Designing a minibinder against a phage integrase SAM-like domain protein

The target is an N-terminal phage integrase SAM-like domain-containing protein from Lachnospiraceae.

Target sequence: MHKTFDFKKYVEYKVYSVTTIKKGYGFRVLLTFADESTKTQQHAGFTTKREANAFRDEVIGQLHTGTYIVYGKIRVEEFMIFWLEDIMRPRITDDTYTTYKSSIKNYIVPQLGKMYMSTLNQGYIRKLYNAVAEKYESVAKNVRTIMKTSLEYAFNKMYWQQILRRESIYRRK

Starting binder: MTNAEFFFSLTPEQRQRFFSWSYTSGVKPPSSVKEAFKEFSKYIKKNSDSKEDKEFYKLLKEFIKNN

Predicted structure:
Amino acid sequence: MHKTFDFKKYVEYKVYSVTTIKKGYGFRVLLTFADESTKTQQHAGFTTKREANAFRDEVIGQLHTGTYIVYGKIRVEEFMIFWLEDIMRPRITDDTYTTYKSSIKNYIVPQLGKMYMSTLNQGYIRKLYNAVAEKYESVAKNVRTIMKTSLEYAFNKMYWQQILRRESIYRRK
Amino acid sequence: MTNAEFFFSLTPEQRQRFFSWSYTSGVKPPSSVKEAFKEFSKYIKKNSDSKEDKEFYKLLKEFIKNN
Repeated sequence: MHKTFDFKKYVEYKVYSVTTIKKGYGFRVLLTFADESTKTQQHAGFTTKREANAFRDEVIGQLHTGTYIVYGKIRVEEFMIFWLEDIMRPRITDDTYTTYKSSIKNYIVPQLGKMYMSTLNQGYIRKLYNAVAEKYESVAKNVRTIMKTSLEYAFNKMYWQQILRRESIYRRK
Repeated sequence: MTNAEFFFSLTPEQRQRFFSWSYTSGVKPPSSVKEAFKEFSKYIKKNSDSKEDKEFYKLLKEFIKNN
């Protein structure tokens, strides 16, 4: 059974005022979807309230014009299973499939599997690569290939296709 | 490092800021991902003094130089 990423379109939104968040300033965005589910996104890390308010104004503009992109909540494990089973399976040999499934289960999921895709950063990716660098060369190579290829798919499907879709609309003028 | 690896190495806030800018930037949409990164780096250099954007600019310049 095929699963797809769900880039949900919000039907309502609320942008909260700038407050102190941890060691700086930030604000939250509450999104409501047609199925009445909600999602909160936090924008933080601003040194000054002025900078936070400037970015908040930009986000409000994007929400108003419908250009604010909302990722469906998907965990790394869920994404990796979808990518392997639904995207890669028809394109690889049985031996490669077995190797990829093992690498995902034994190396990627223990480190990253519970995280949401939206929360990845350099620190987590480097920790994974450092951990597998101490393994057999073939294991480390497989993990790096899986990460590179799967993240290319996620980036292309979740982000860049949305930008290209806007270009198509623009060029029809 | 690929464009996607770089993108996912950013913080969630950095990713949202770049993506939001990409959607609303200019009259002409960017022709490629690399061009988009270059244009965004120019934009934040001109238009922002924030610590976060200065750090982001440094990351962008290093990535662009090496790729």

All structures here are computer models, and the effects on binding are predicted from them rather than measured.

The first variant combines N3Q in the binder's first helix with Y23Q in its second. The starting design has no reliable placement on the target, so neither old residue has known contacts. The pair is predicted to boost binding, and this variant becomes the template, the design on which further mutations are made. Q3 grazes target E152 and F155, while Q23 forms a backbone hydrogen bond with target R166. Either mutation could be responsible.

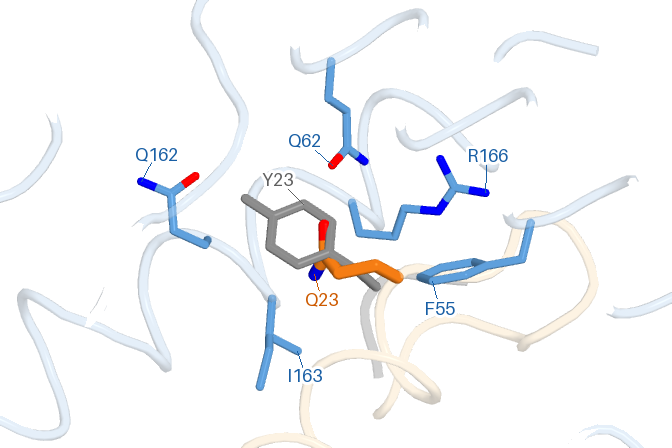
Y23Q near target Q162, I163 and R166, with the old side chain in gray, the new one in orange and target residues in blue. Only one of the repeated predictions is pictured each time, with dashes for its possible hydrogen bonds; the text follows the consensus of the predictions, so the two can differ.

F8M and F19H are tried together. Binder F8 rests against target M117, L120, L151, A154, F155 and Y159, and binder F19 against target I69, Y71, Y159, Q162 and I163. Predicted binding diminishes sharply, and the model no longer settles on a pose. Flexible methionine and polar histidine may be poor substitutes for phenyl rings on these largely hydrophobic surfaces, though their effects cannot be separated.

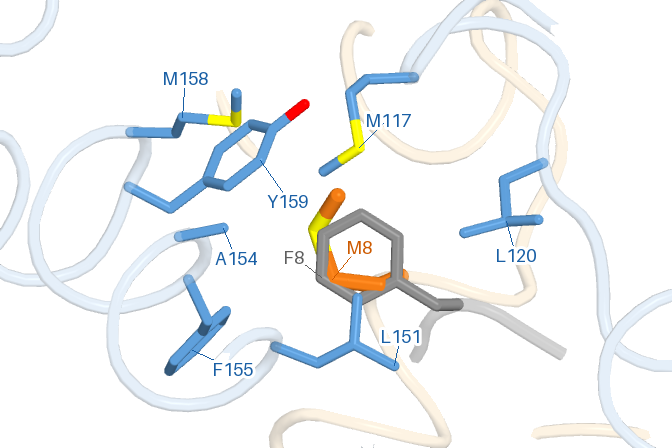
F8M among target M117, L120, L151, A154, F155 and Y159.

F7Y adds a hydroxyl to a first-helix ring that lies against target F155 and Y159. It is predicted to diminish binding. Y7 keeps both contacts and hydrogen-bonds to target Y71, but binder F19 leaves target Y159 and Q23 exchanges its bond to target R166 for one to the backbone of I163. The new bonds may not repay the cost of this rearrangement.

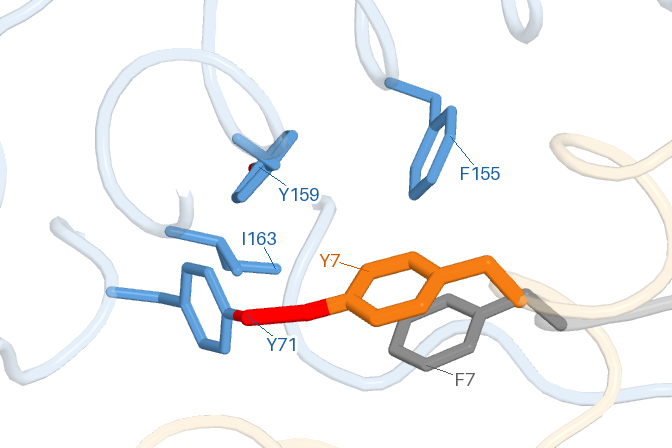
F7Y with target Y71, F155, Y159 and I163.

S22V replaces a second-helix serine that touches target I163. The model predicts a boost in binding, so V22 joins the template. Valine reaches target Y159 and Q162 as well as I163, and its branched, nonpolar side chain probably fills this site better than serine does. The pose also shifts: binder F7 and F8 gain target M158, and F18 moves from target I163 to Y159.

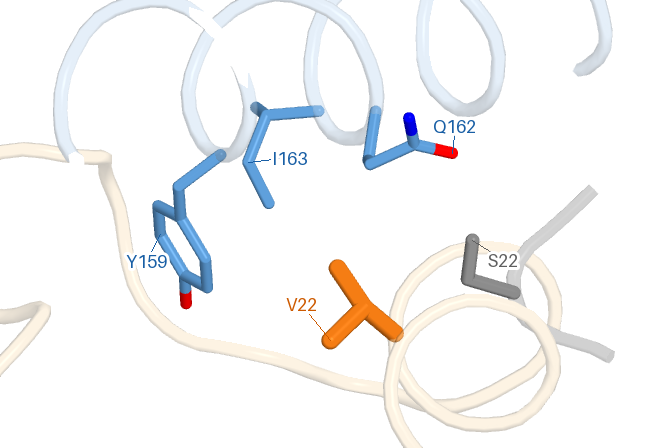
S22V with target Y159, Q162 and I163.

E5N alters a first-helix glutamate that hydrogen-bonds to target Y129 and lies along K148. Binding is predicted to diminish. N5 only brushes target Q122, and binder F8 loses target M117, A154 and F155. Shorter and uncharged, asparagine probably can neither reach the tyrosine nor complement the lysine's positive charge.

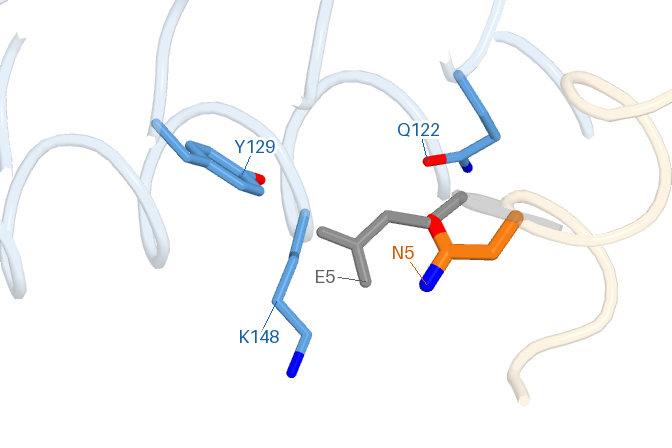
E5N near target Q122, Y129 and K148.

The next variant pairs F8Q with K28R. Binder F8 sits among target M117, L120, L151, A154, F155 and M158, with a backbone hydrogen bond to N121, whereas K28, in a loop, has no lasting contact. Together they are predicted to diminish binding greatly, and no dependable pose emerges. Putting a polar amide into the hydrophobic pocket is the likelier cause, although neither mutation is tested alone.

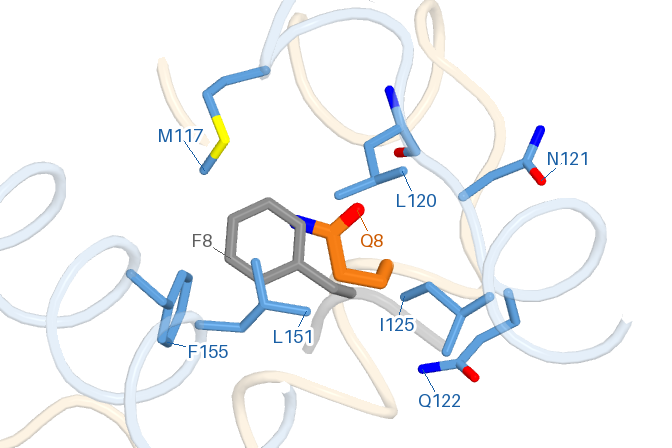
F8Q among target M117, L120, N121, L151 and F155.

L10Y enlarges a binder loop residue that just grazes target L120. Predicted binding diminishes steeply. Y10 makes only glancing contact with target L120 and N121. Elsewhere, binder E13 and Q16 meet target F55, Y68 and I69, while F7 loses target M158 and V22 loses Q162. The bulky ring may disturb how the binder sits, but its own contacts do not explain the loss.

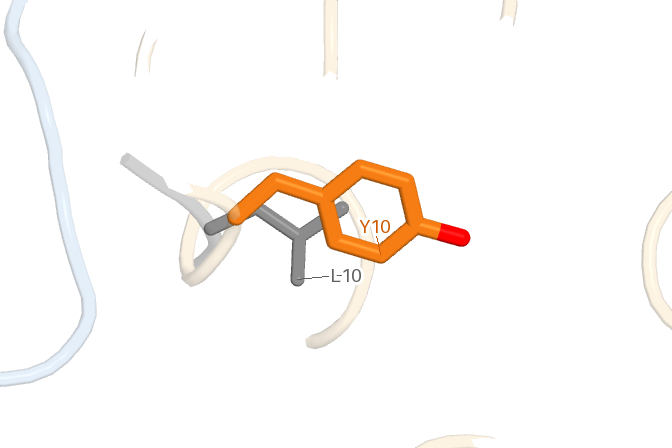
L10Y, with no target residue close enough to be drawn.

V33S changes a binder loop valine that leans on target F155 and Y159. This mutation is predicted to boost binding greatly and is carried into the template. S33 retains both contacts and adds a hydrogen bond to target N156. The backbone of binder P30 now bonds to target Y159, and Q23 reaches target R165. A small hydroxyl side chain seems to suit this edge of the aromatic patch, where it has a polar partner and may let the loop settle closer.

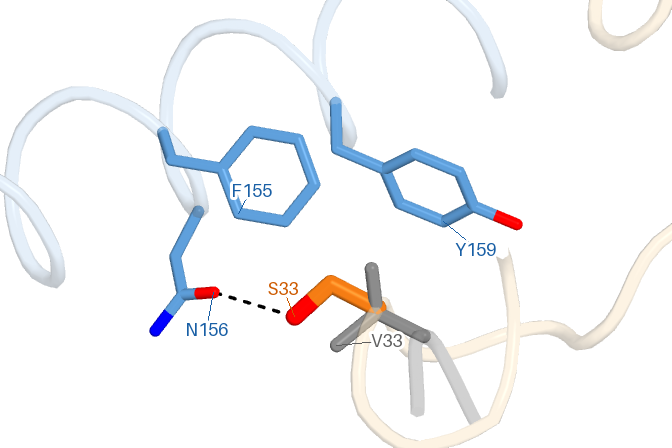
V33S with target F155, N156 and Y159.

F7Y is tried again on the new template, where F7 contacts target F155 and M158. This time it is predicted to diminish binding severely. Y7 keeps those partners, but binder F8 loses target F155, and the backbone hydrogen bonds from F8 and S9 to target N121 and Q122 disappear. As before, accommodating the hydroxyl appears to disturb contacts elsewhere.

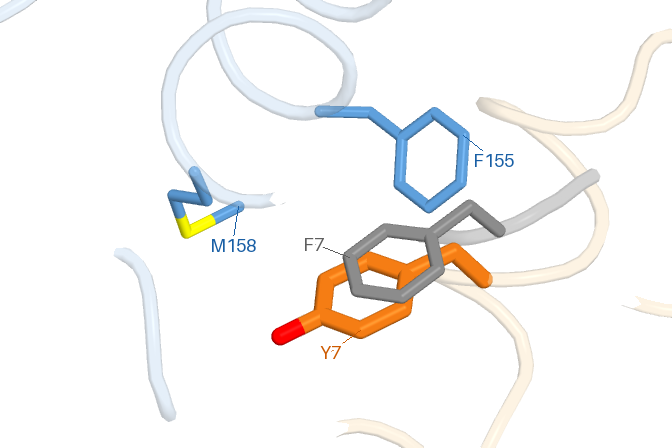
F7Y with target F155 and M158.

F18W enlarges a second-helix ring resting on target F155 and Y159. The model predicts greatly diminished binding. W18 touches the same residues, but binder P30 and S33 lose their hydrogen bonds to target Y159 and N156. The larger indole may crowd out the loop that makes them.

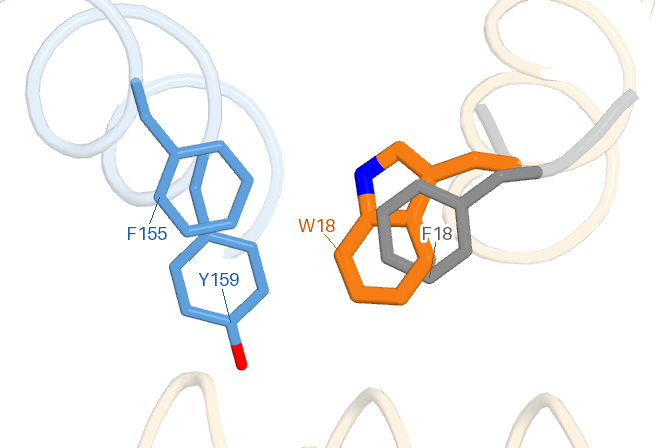
F18W with target F155 and Y159.

F37L replaces a ring in the binder's third helix that contacts target F155. Predicted binding is essentially unchanged, and the template keeps F37. Leucine maintains the contact, suggesting that a hydrophobic side chain is enough here.

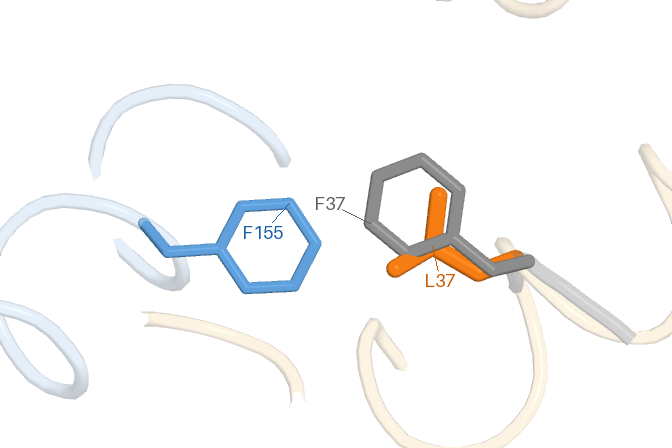
F37L beside target F155.

L10I swaps the binder's loop leucine, now lightly touching target L120 and N121, for its isomer. The prediction hardly moves, and L10 stays. I10 has no persistent target contact, so this position probably contributes little directly, tolerating a side chain of similar size though not tyrosine.

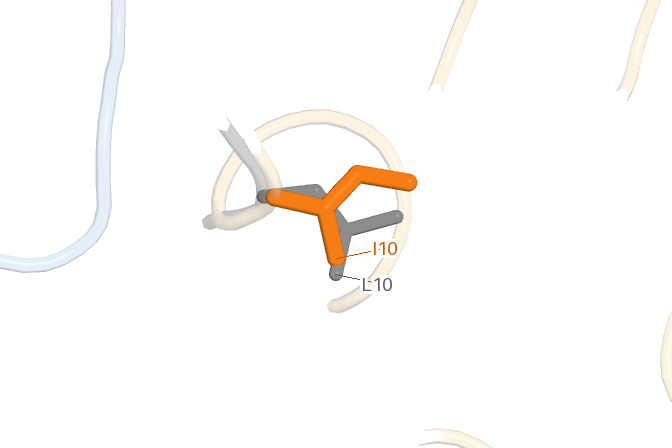
L10I, with no target residue near enough to be shown.

G26M gives a side chain to a binder loop glycine that skims target R166. Binding is predicted to diminish markedly. M26 lies against R166 and forms a backbone hydrogen bond with it, yet binder S25 loses its own bond to that arginine and P30 loses its bond to target Y159. Glycine may permit a loop shape that methionine cannot easily adopt.

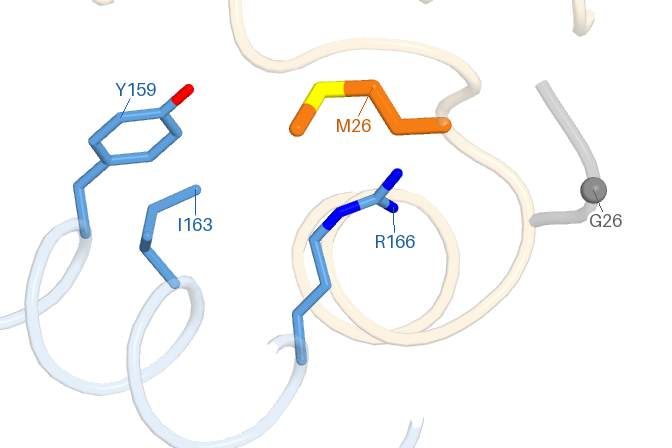
G26M near target Y159, I163 and R166.

Another variant combines E5Y with F37L. Binder E5 engages target Y129 and K148, and F37 touches target F155. The combination is predicted to diminish binding drastically, leaving no reliable pose. Since F37L alone is neutral, E5Y is the probable cause. Like asparagine, tyrosine lacks the carboxylate that appears to suit this site, and it adds bulk.

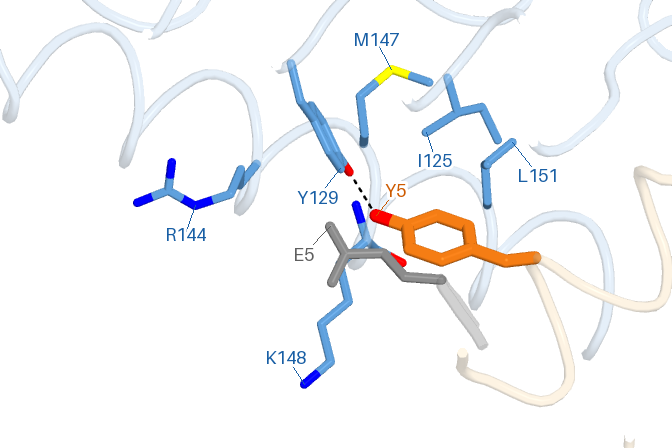
E5Y near target I125, Y129, R144, K148 and L151.

F7Y and F18W are then combined, replacing binder rings that share target F155 and also touch M158 and Y159, respectively. Predicted binding is again greatly diminished. Y7 keeps its partners, but W18 retains only Y159, and binder T2, A4 and E5 lose contacts with target K148, L151 and Y129. Each mutation is unfavorable alone, and neither appears to compensate for the other.

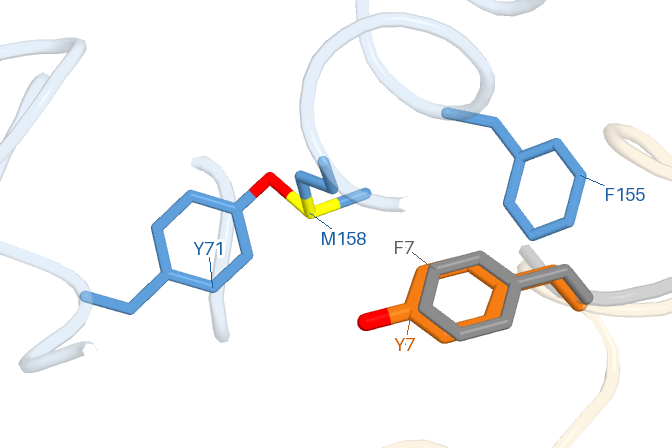
F7Y, from the double mutant, with target Y71, F155 and M158.

F19M replaces a second-helix ring lying on target M158 and Q162. It is predicted to diminish binding substantially. M19 touches both residues, but binder Q23 loses its hydrogen bond and packing with target Q162. The rigid ring may help hold this region in place, which would also fit the earlier variant containing F19H.

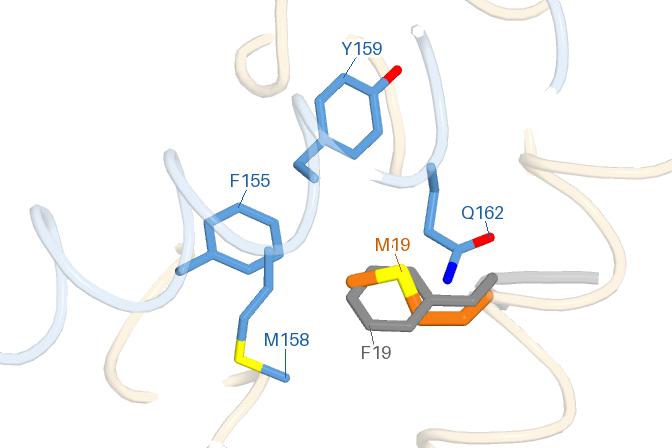
F19M with target F155, M158, Y159 and Q162.

The best design is the template carrying N3Q, S22V, Y23Q and V33S. It has a confidently modelled interface and is predicted to bind far better than the starting design.

Final binder: MTQAEFFFSLTPEQRQRFFSWVQTSGVKPPSSSKEAFKEFSKYIKKNSDSKEDKEFYKLLKEFIKNN

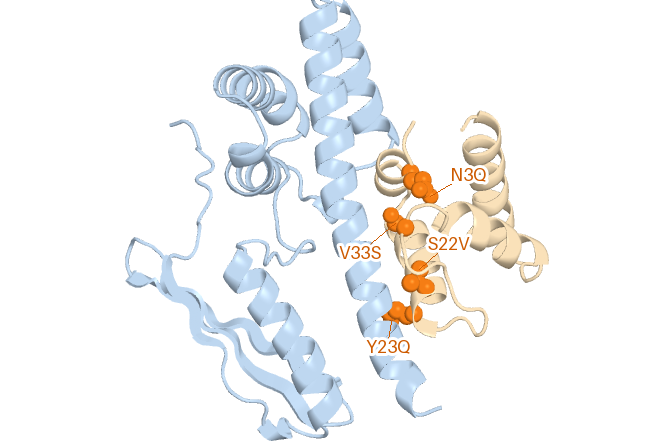
The final complex, with the target in pale blue, the binder in pale orange and the mutated side chains as orange spheres.

For this target, the predictions favor close hydrophobic coverage of the helical surface around F155, M158 and Y159. Binder F8 fills the pocket lined by target M117, L120, L151 and A154, with phenylalanine also preferred at binder positions 7, 18 and 19. Valine suits position 22, and position 37 accepts phenylalanine or leucine.

Around this core, the predictions favor specific polar partners: binder E5 for target Y129 and K148, and S33 for target N156. Binder Q23 bonds to target Q162, though its separate contribution is untested, and glycine at 26 appears to preserve the loop's backbone bonds to target R166 and Y159. They disfavor enlarging the rings at 7 and 18, replacing those at 8 and 19 with polar or flexible side chains, removing the carboxylate at 5, and adding bulk at 10 or 26. A new contact is a poor guide on its own, since it can come at the expense of those already holding the binder in place.